# Substitutions in a minibinder against a cyanobacterial hydrogenase maturation protease

The target is a hydrogenase maturation protease from Cyanophyceae. The site facing the 73-residue minibinder combines an acidic helical stretch, a largely nonpolar helix face and a loop bearing aromatic side chains.

Target sequence: MNITDNEKISYLIIGYGNTIRGDDGAGYQIAEAVAQWNFDRVRSLAVHQLTPDLAEAIAQAKTVIFVDAVATLSEVKIEQLRPNYAASFTGHYADPRSILALTCTLYKAIPTAYQILIPAVNFSFDETLSPVTIKNVDLALVKIKQLVSQQSSRRMITYDRTL

Starting binder sequence: SMTPVERAFPELLEEIAASYPGLSPKEAFETFLRENGWDPARGYRVVKRLVERFGDEFTDDQRRLFDAILANA

Predicted complex (target, then binder):
């Protein structure tokens, strides 16, 4: 399936993580929150893990944003991704770079891709996020909204109450 | 010649079939999709796209496997 730019959505958010392992659910929750925004040409998928079938959805977007929880950072990090064509899908999980490579290979699509890494502290059996991770989720949502609305130089000072 | 990424997906499909003895290739694929969180409709479409893109580069055994997975999909 070769999709033209006129038919593509602008942004696809893919938030992933295990929602019964505490803060590991942060990416999943971010994707759920973005889905409620109902922005035109913005779509969001909350999944428990990355899987190769996502390549089709990624091919339908101009920009894809992967959102994941990590234990190794102290602040939200955004980085641009490039496909990793040396990657393997054998096993249970694919990383974002390997899925991007599959997308490019199967669909001849080259979306712009970002990864947002959410600092996380508690991975115990728990369906809730820790307070510090909630703050990082809120910050990430602000950054995602700026990216998808292209309003990075303007504060969102227009108050939702006045709309 | 196929790159590592291009070979990895066909190889995964072969491993799936081998991992569920007693199931048909289609049943094995469907079982794998459920256990690993793939969307079923997207899963079949990705396999179909693989065959469309690289069908001439597959062995006869691989083509038979992928056709069996896609039967009535």
């Amino acid at each position: 399936m070769n999709i033209t730019d006129n038919e593509k959505i602008s942004y696809l958010i893919i938030g992933y993580g295990n929602t019964i392992r505490g803060d590991d659910g942060a990416g999943y929750q971010i994707a759920e929150a973005v889905a409620q925004w109902n922005f035109d040409r913005v779509r969001s998928l909350a999944v428990h893990q990355l899987t190769p079938d996502l390549a089709e959805a990624i091919a339908q977007a101009k920009t894809v944003i992967f959102v994941d929880a990590v234990a190794t950072l102290s602040e939200v990090k955004i980085e641009q991704l490039r496909p990793n064509y040396a990657a393997s899908f054998t096993g249970h999980y694919a990383d974002p770079r390997s899925i991007l490579a599959l997308t490019c290979t199967l669909y001849k699509a080259i979306p712009t891709a970002y990864q947002i890494l959410i600092p996380a502290v508690n991975f115990s059996f728990d369906e809730t996020l820790s307070p510090v991770t909630i703050k990082n989720v809120d910050l990430a949502l602000v950054k995602i909204k700026q990216l998808v609305s292209q309003q990075s130089s303007r504060r969102m000072i227009t108050y939702d109450r006045t709309l | 010649s196929m790159t590592p990424v291009e070979r990895a997906f066909p190889e995964l499909l072969e491993e799936i079939a081998a991992s569920y003895p007693g199931l048909s290739p289609k049943e094995a694929f469907e079982t794998f999709l459920r256990e690993n969180g793939w969307d079923p409709a997207r899963g079949y479409r990705v396999v179909k796209r693989l065959v469309e893109r690289f069908g001439d580069e597959f062995t006869d055994d691989q083509r038979r496997l992928f056709d069996a997975i896609l039967a009535n999909a």

At the outset, binder helix 1 lies against target Y85, F89, A101 and T105. The loop after helix 2 covers target T51 to D53, and helix 3 runs from target D53 and E56 to L106 and its neighbours.

Each step modifies the parent, meaning the best design so far. All structures are predicted by computer, and every outcome is calculated from the modelled interface rather than measured.

## Step 1: W38->Y

The substitution W38->Y ranks far worse than the starting design. In the binder's loop, tryptophan rests against target T51, P52 and D53, whereas with tyrosine the binder cannot be placed reliably. The smaller, more polar ring probably covers this patch less well. W38 stays.

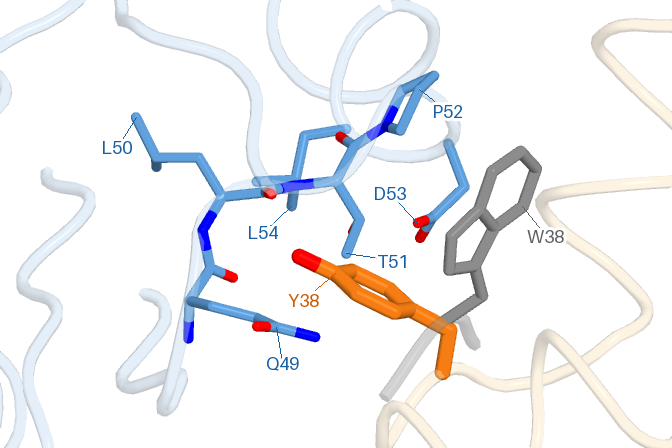
W38->Y overlaid on the parent's pose, with the old side chain gray, the new one orange and target residues, including T51, P52 and D53, blue. Here and below, any dashes link polar atoms that lie close in one sampled model; a bond that most other predictions lack is treated as absent in the text.

## Step 2: E6->V/N72->G

Together, E6->V/N72->G are expected to enhance affinity greatly. Valine in helix 1 touches target T105, as glutamate did, and binder F9 gains contact with target L102. Loop position 72 has no lasting target contact in either form. Removing a charge beside a nonpolar surface may help, although neither substitution is tested alone. Both are carried forward.

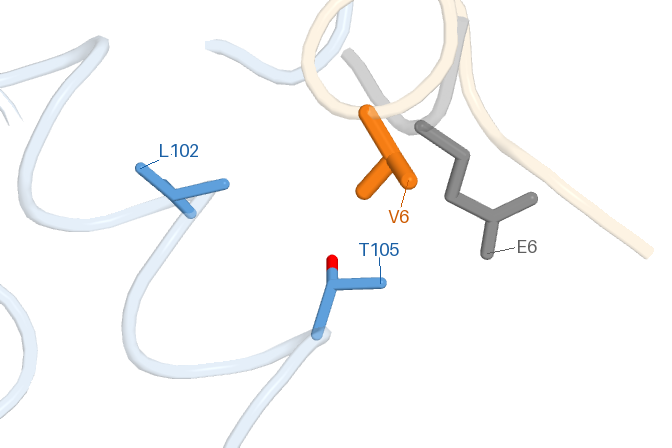
E6->V beside target L102 and T105.

## Step 3: A8->S

With A8->S, the design ranks better and becomes the parent. Serine keeps alanine's contact with target S88 and adds a hydrogen bond to the backbone of target F89. Elsewhere in helix 1, V5 gains a backbone hydrogen bond with target A87, F9 meets target F89, and E15 meets target T90. A small hydroxyl group seems to settle the helix against this loop.

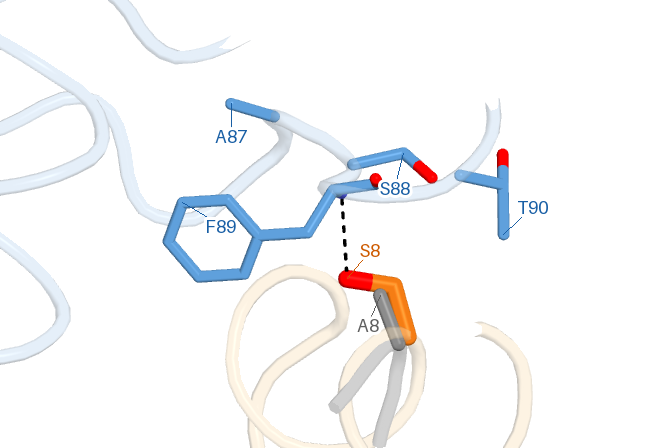
A8->S with target A87, S88, F89 and T90.

## Step 4: V5->F/R53->A

A large drop in predicted affinity follows V5->F/R53->A. In helix 1, valine fits among target Y85, A87, F89 and A101, with backbone hydrogen bonds to Y85 and A87. Phenylalanine loses those bonds and touches only target F89 and L102, while binder S8 and F9 also lose contacts.

In helix 3, alanine gives up arginine's hydrogen bonds to the backbone of target T105 and L106. The bulky ring may displace helix 1, but either substitution could contribute, and neither is kept.

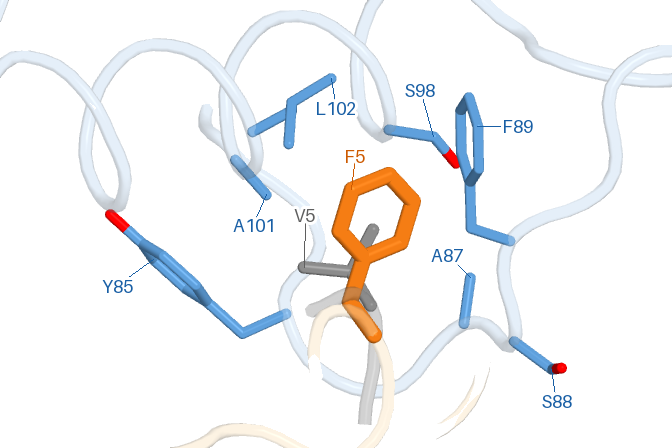
V5->F amid target residues including Y85, A87, F89, A101 and L102.

## Step 5: P10->V/Y44->M

The pair P10->V/Y44->M ranks better and is carried forward. Neither position 10 in helix 1 nor position 44 in helix 3 engages the target steadily, before or after. Binder S8 gains a hydrogen bond to target S88, but V5 loses its bond to target A87, and T3 and E15 loosen from target Y85 and T90. These changes do not clearly explain the gain. Replacing proline may let helix 1 adjust.

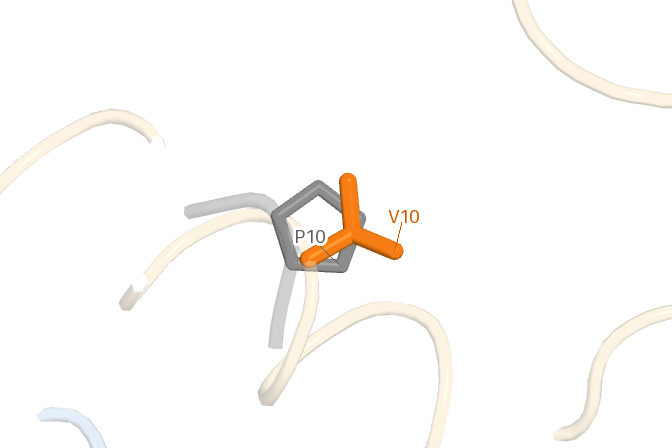
P10->V, with no target residue near enough to draw.

## Step 6: R42->E/L50->K

Introducing R42->E/L50->K into helix 3 is expected to reduce affinity sharply. In the parent, R42 forms a salt bridge with target D53, bonds to its backbone and touches target E56, while L50 lies against target L106. The variant has no dependable binding pose. Plausibly, glutamate repels the acidic patch and lysine brings charge into a nonpolar contact, though their effects cannot be separated. Both are discarded.

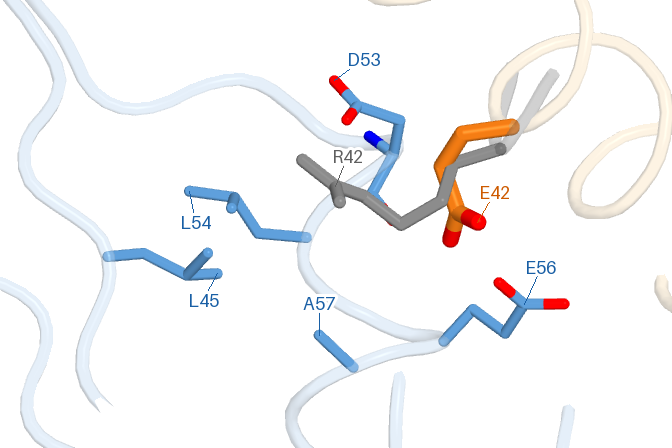
R42->E overlaid on the parent's pose, near target D53, E56 and A57.

## Step 7: E15->Q/D39->N

The ranking hardly moves with E15->Q/D39->N, so the parent stays. Glutamine in helix 1 sits against target T90, which glutamate only grazes, while binder P4 loses contact with target A86. Loop residue 39 still hydrogen-bonds to target D53 through its own backbone, an interaction that needs no side-chain charge.

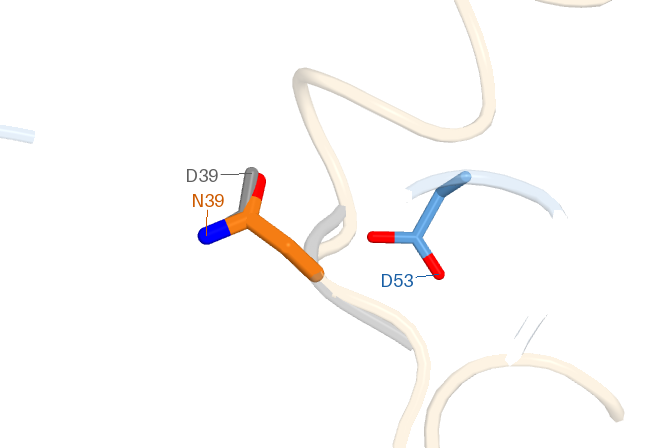
D39->N beside target D53.

## Step 8: F32->H/P40->I

Predicted affinity is essentially unchanged by F32->H/P40->I. Position 32 in helix 2 and position 40 in helix 3 make no persistent target contact with either side chain, which probably explains the tolerance. Neither substitution is adopted.

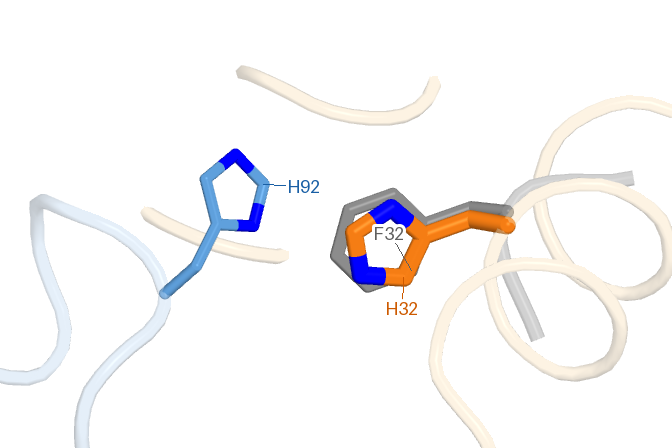
F32->H with target H92.

## Step 9: D39->N

On its own, D39->N ranks level with the parent and is not kept. The backbone hydrogen bond to target D53 survives, and a new bond from binder R49 to target N2 brings no evident benefit. The charge at position 39 appears to matter little.

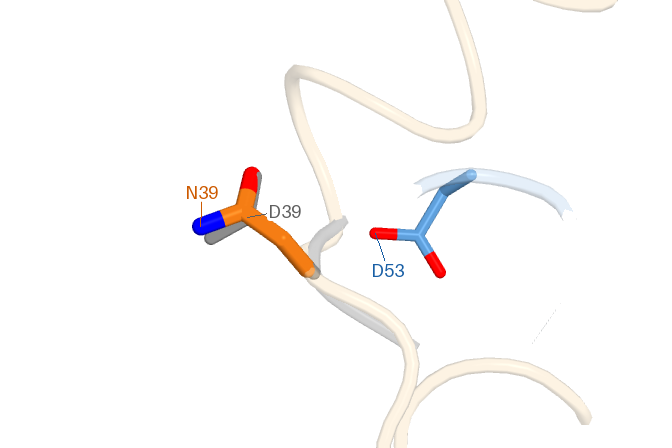
The single substitution D39->N near target D53.

## Step 10: R49->G

The R49->G variant ranks worse. Arginine reaches from helix 3 to lie against target L106 and Y107 and hydrogen-bond to the L106 backbone. Glycine loses all of this and may also loosen the helix. New contacts from binder R42 to target A57 and from binder V46 to target E56 apparently fail to compensate, and R49 is retained.

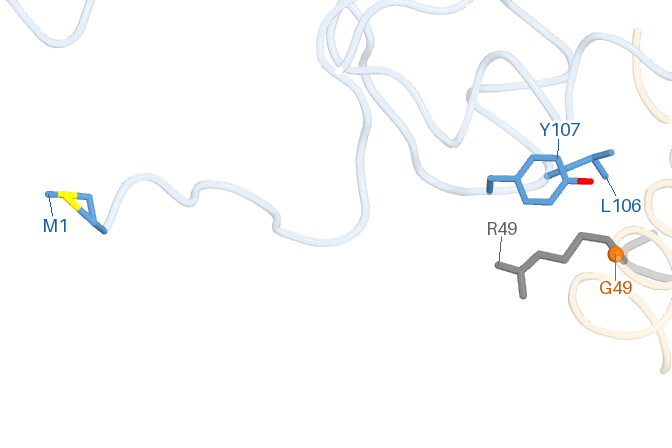
R49->G with target M1, L106 and Y107.

## Step 11: S8->W/F9->I

In helix 1, S8->W/F9->I is expected to reduce affinity. Tryptophan spreads over target P52, F89, Y93 and A94 but forfeits serine's hydrogen bonds to target S88 and F89. Isoleucine keeps phenylalanine's contacts with target P52 and L102 but misses F89. Binder V5 also loses its backbone bond with target Y85. Added bulk seems a poor exchange for a precise fit along the loop, although neither substitution is isolated. The parent stands.

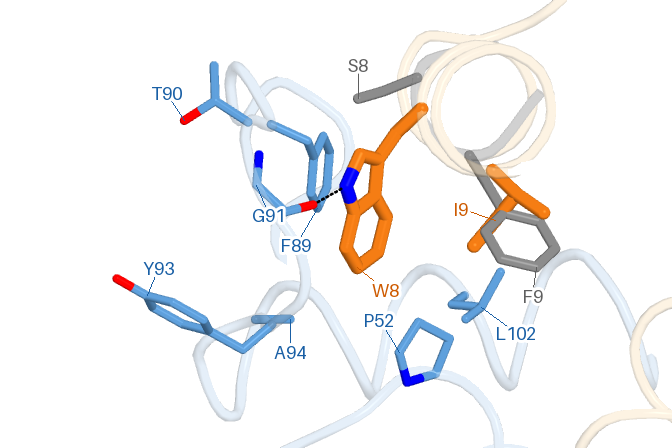
S8->W/F9->I among target residues including P52, F89, Y93, A94 and L102.

## Step 12: V5->F/L50->G

The combination V5->F/L50->G ranks far worse and is dropped. Phenylalanine reaches target L102 and T105 but loses valine's contact with target A87 and backbone bond with target Y85. Binder S8 loses its bond to target S88, and G50 only brushes target L106, where leucine sat snugly. As in step 4, the ring may be too large, but removing the leucine side chain could also explain the loss.

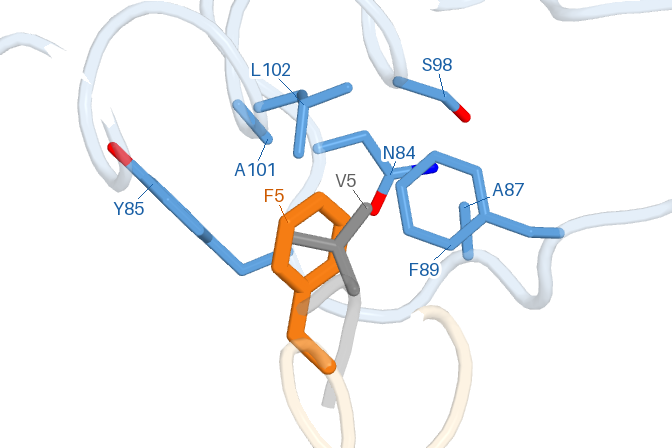
V5->F near target Y85, A87, F89, A101 and L102.

## Step 13: P40->I

Taken alone, P40->I leaves the ranking about where it was. Neither residue holds a contact with the target from this early position in helix 3, so isoleucine presumably has little to add. The parent is unchanged.

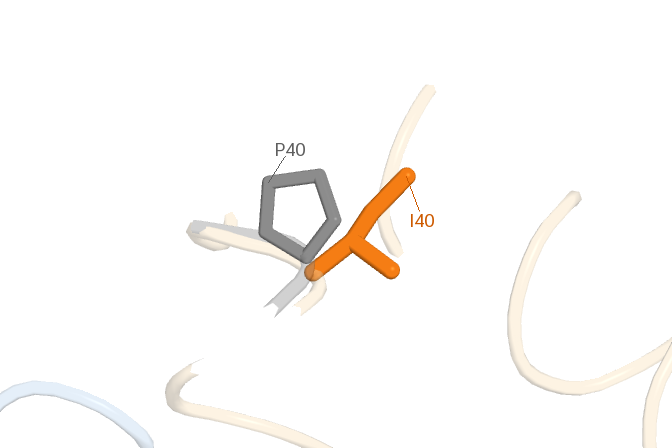
P40->I, with no target residue within drawing range.

## Step 14: D39->N/P40->I

No appreciable change in affinity is expected from D39->N/P40->I. Residue 39 keeps its backbone bond to target D53, and residue 40 still lacks a steady partner. These individually neutral substitutions remain neutral together and are not carried forward.

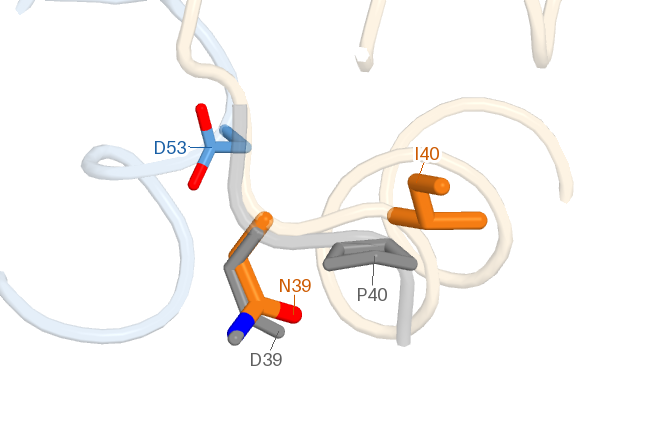
D39->N/P40->I beside target D53.

## Step 15: A41->L/R53->V

The helix 3 pair A41->L/R53->V ranks about the same as the parent, which is retained. Position 41 makes no stable target contact either way. R53 bonds to the backbone of target T105 and lies against target L106 and K108, whereas valine only skims T105 and L106. Losing those interactions may be offset by removing a positive charge near target K108.

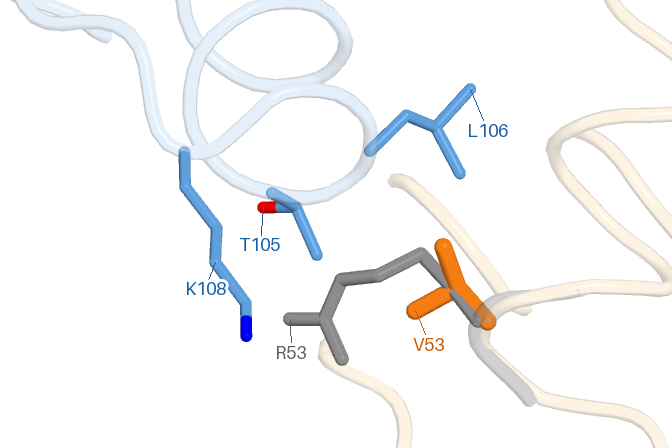
R53->V with target T105, L106 and K108.

## Step 16: R53->V

By itself, R53->V also leaves predicted affinity about unchanged and is not adopted. Again, arginine's hydrogen bond and close contacts give way to a light touch on target T105 and L106. R53 therefore looks replaceable, which points toward V5->F as the larger problem in step 4, though alanine at position 53 is never tested alone.

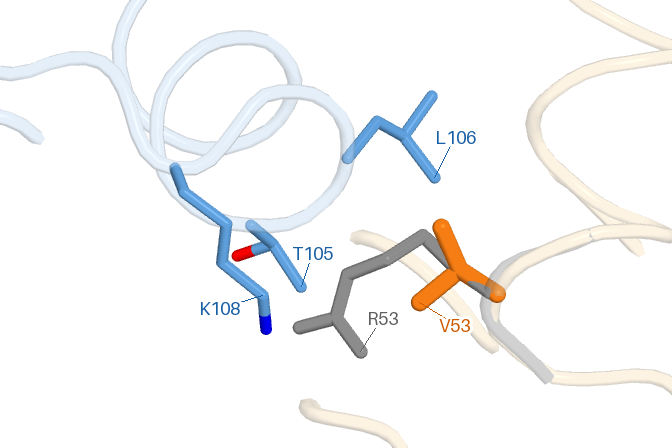
The single substitution R53->V near target T105, L106 and K108.

## The final design

The best design is the one made in step 5. It carries E6->V/A8->S/P10->V/Y44->M/N72->G, ranks far better than the start and has a confidently predicted interface.

Final binder sequence: SMTPVVRSFVELLEEIAASYPGLSPKEAFETFLRENGWDPARGMRVVKRLVERFGDEFTDDQRRLFDAILAGA

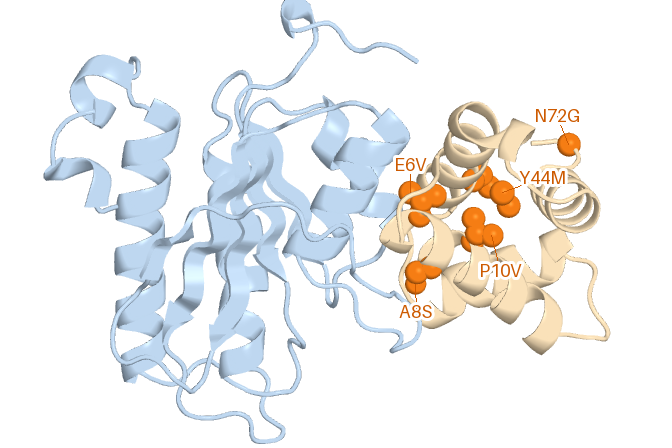
The final complex, with the target pale blue, the binder pale orange and side chains that differ from the start as orange spheres.

## What this target wants from a binder

In helix 1, the predictions favor compact residues along the target loop: valine at position 5 and a hydrogen-bonding serine at 8. Beside them, F9 covers target P52, F89 and L102, and uncharged V6 meets target T105. The support for V6, like that for V10, M44 and G72, comes only from paired substitutions.

In the binder's loop, the models favor the broad ring of W38 over target T51 to D53. Helix 3 presents positive R42 and R45 to target D53 and E56, and surrounds target L106 with the long arginine at 49 and nonpolar L50 and F54. The roles of R45 and F54 rest on contacts alone. Binder positions 15, 32, 39, 40, 41 and 53 tolerate the substitutions tried.

The predictions argue against tyrosine at 38 and glycine at 49. From paired substitutions, they also suggest avoiding bulky aromatics at 5 and 8, negative charge at 42, and lysine or glycine at 50.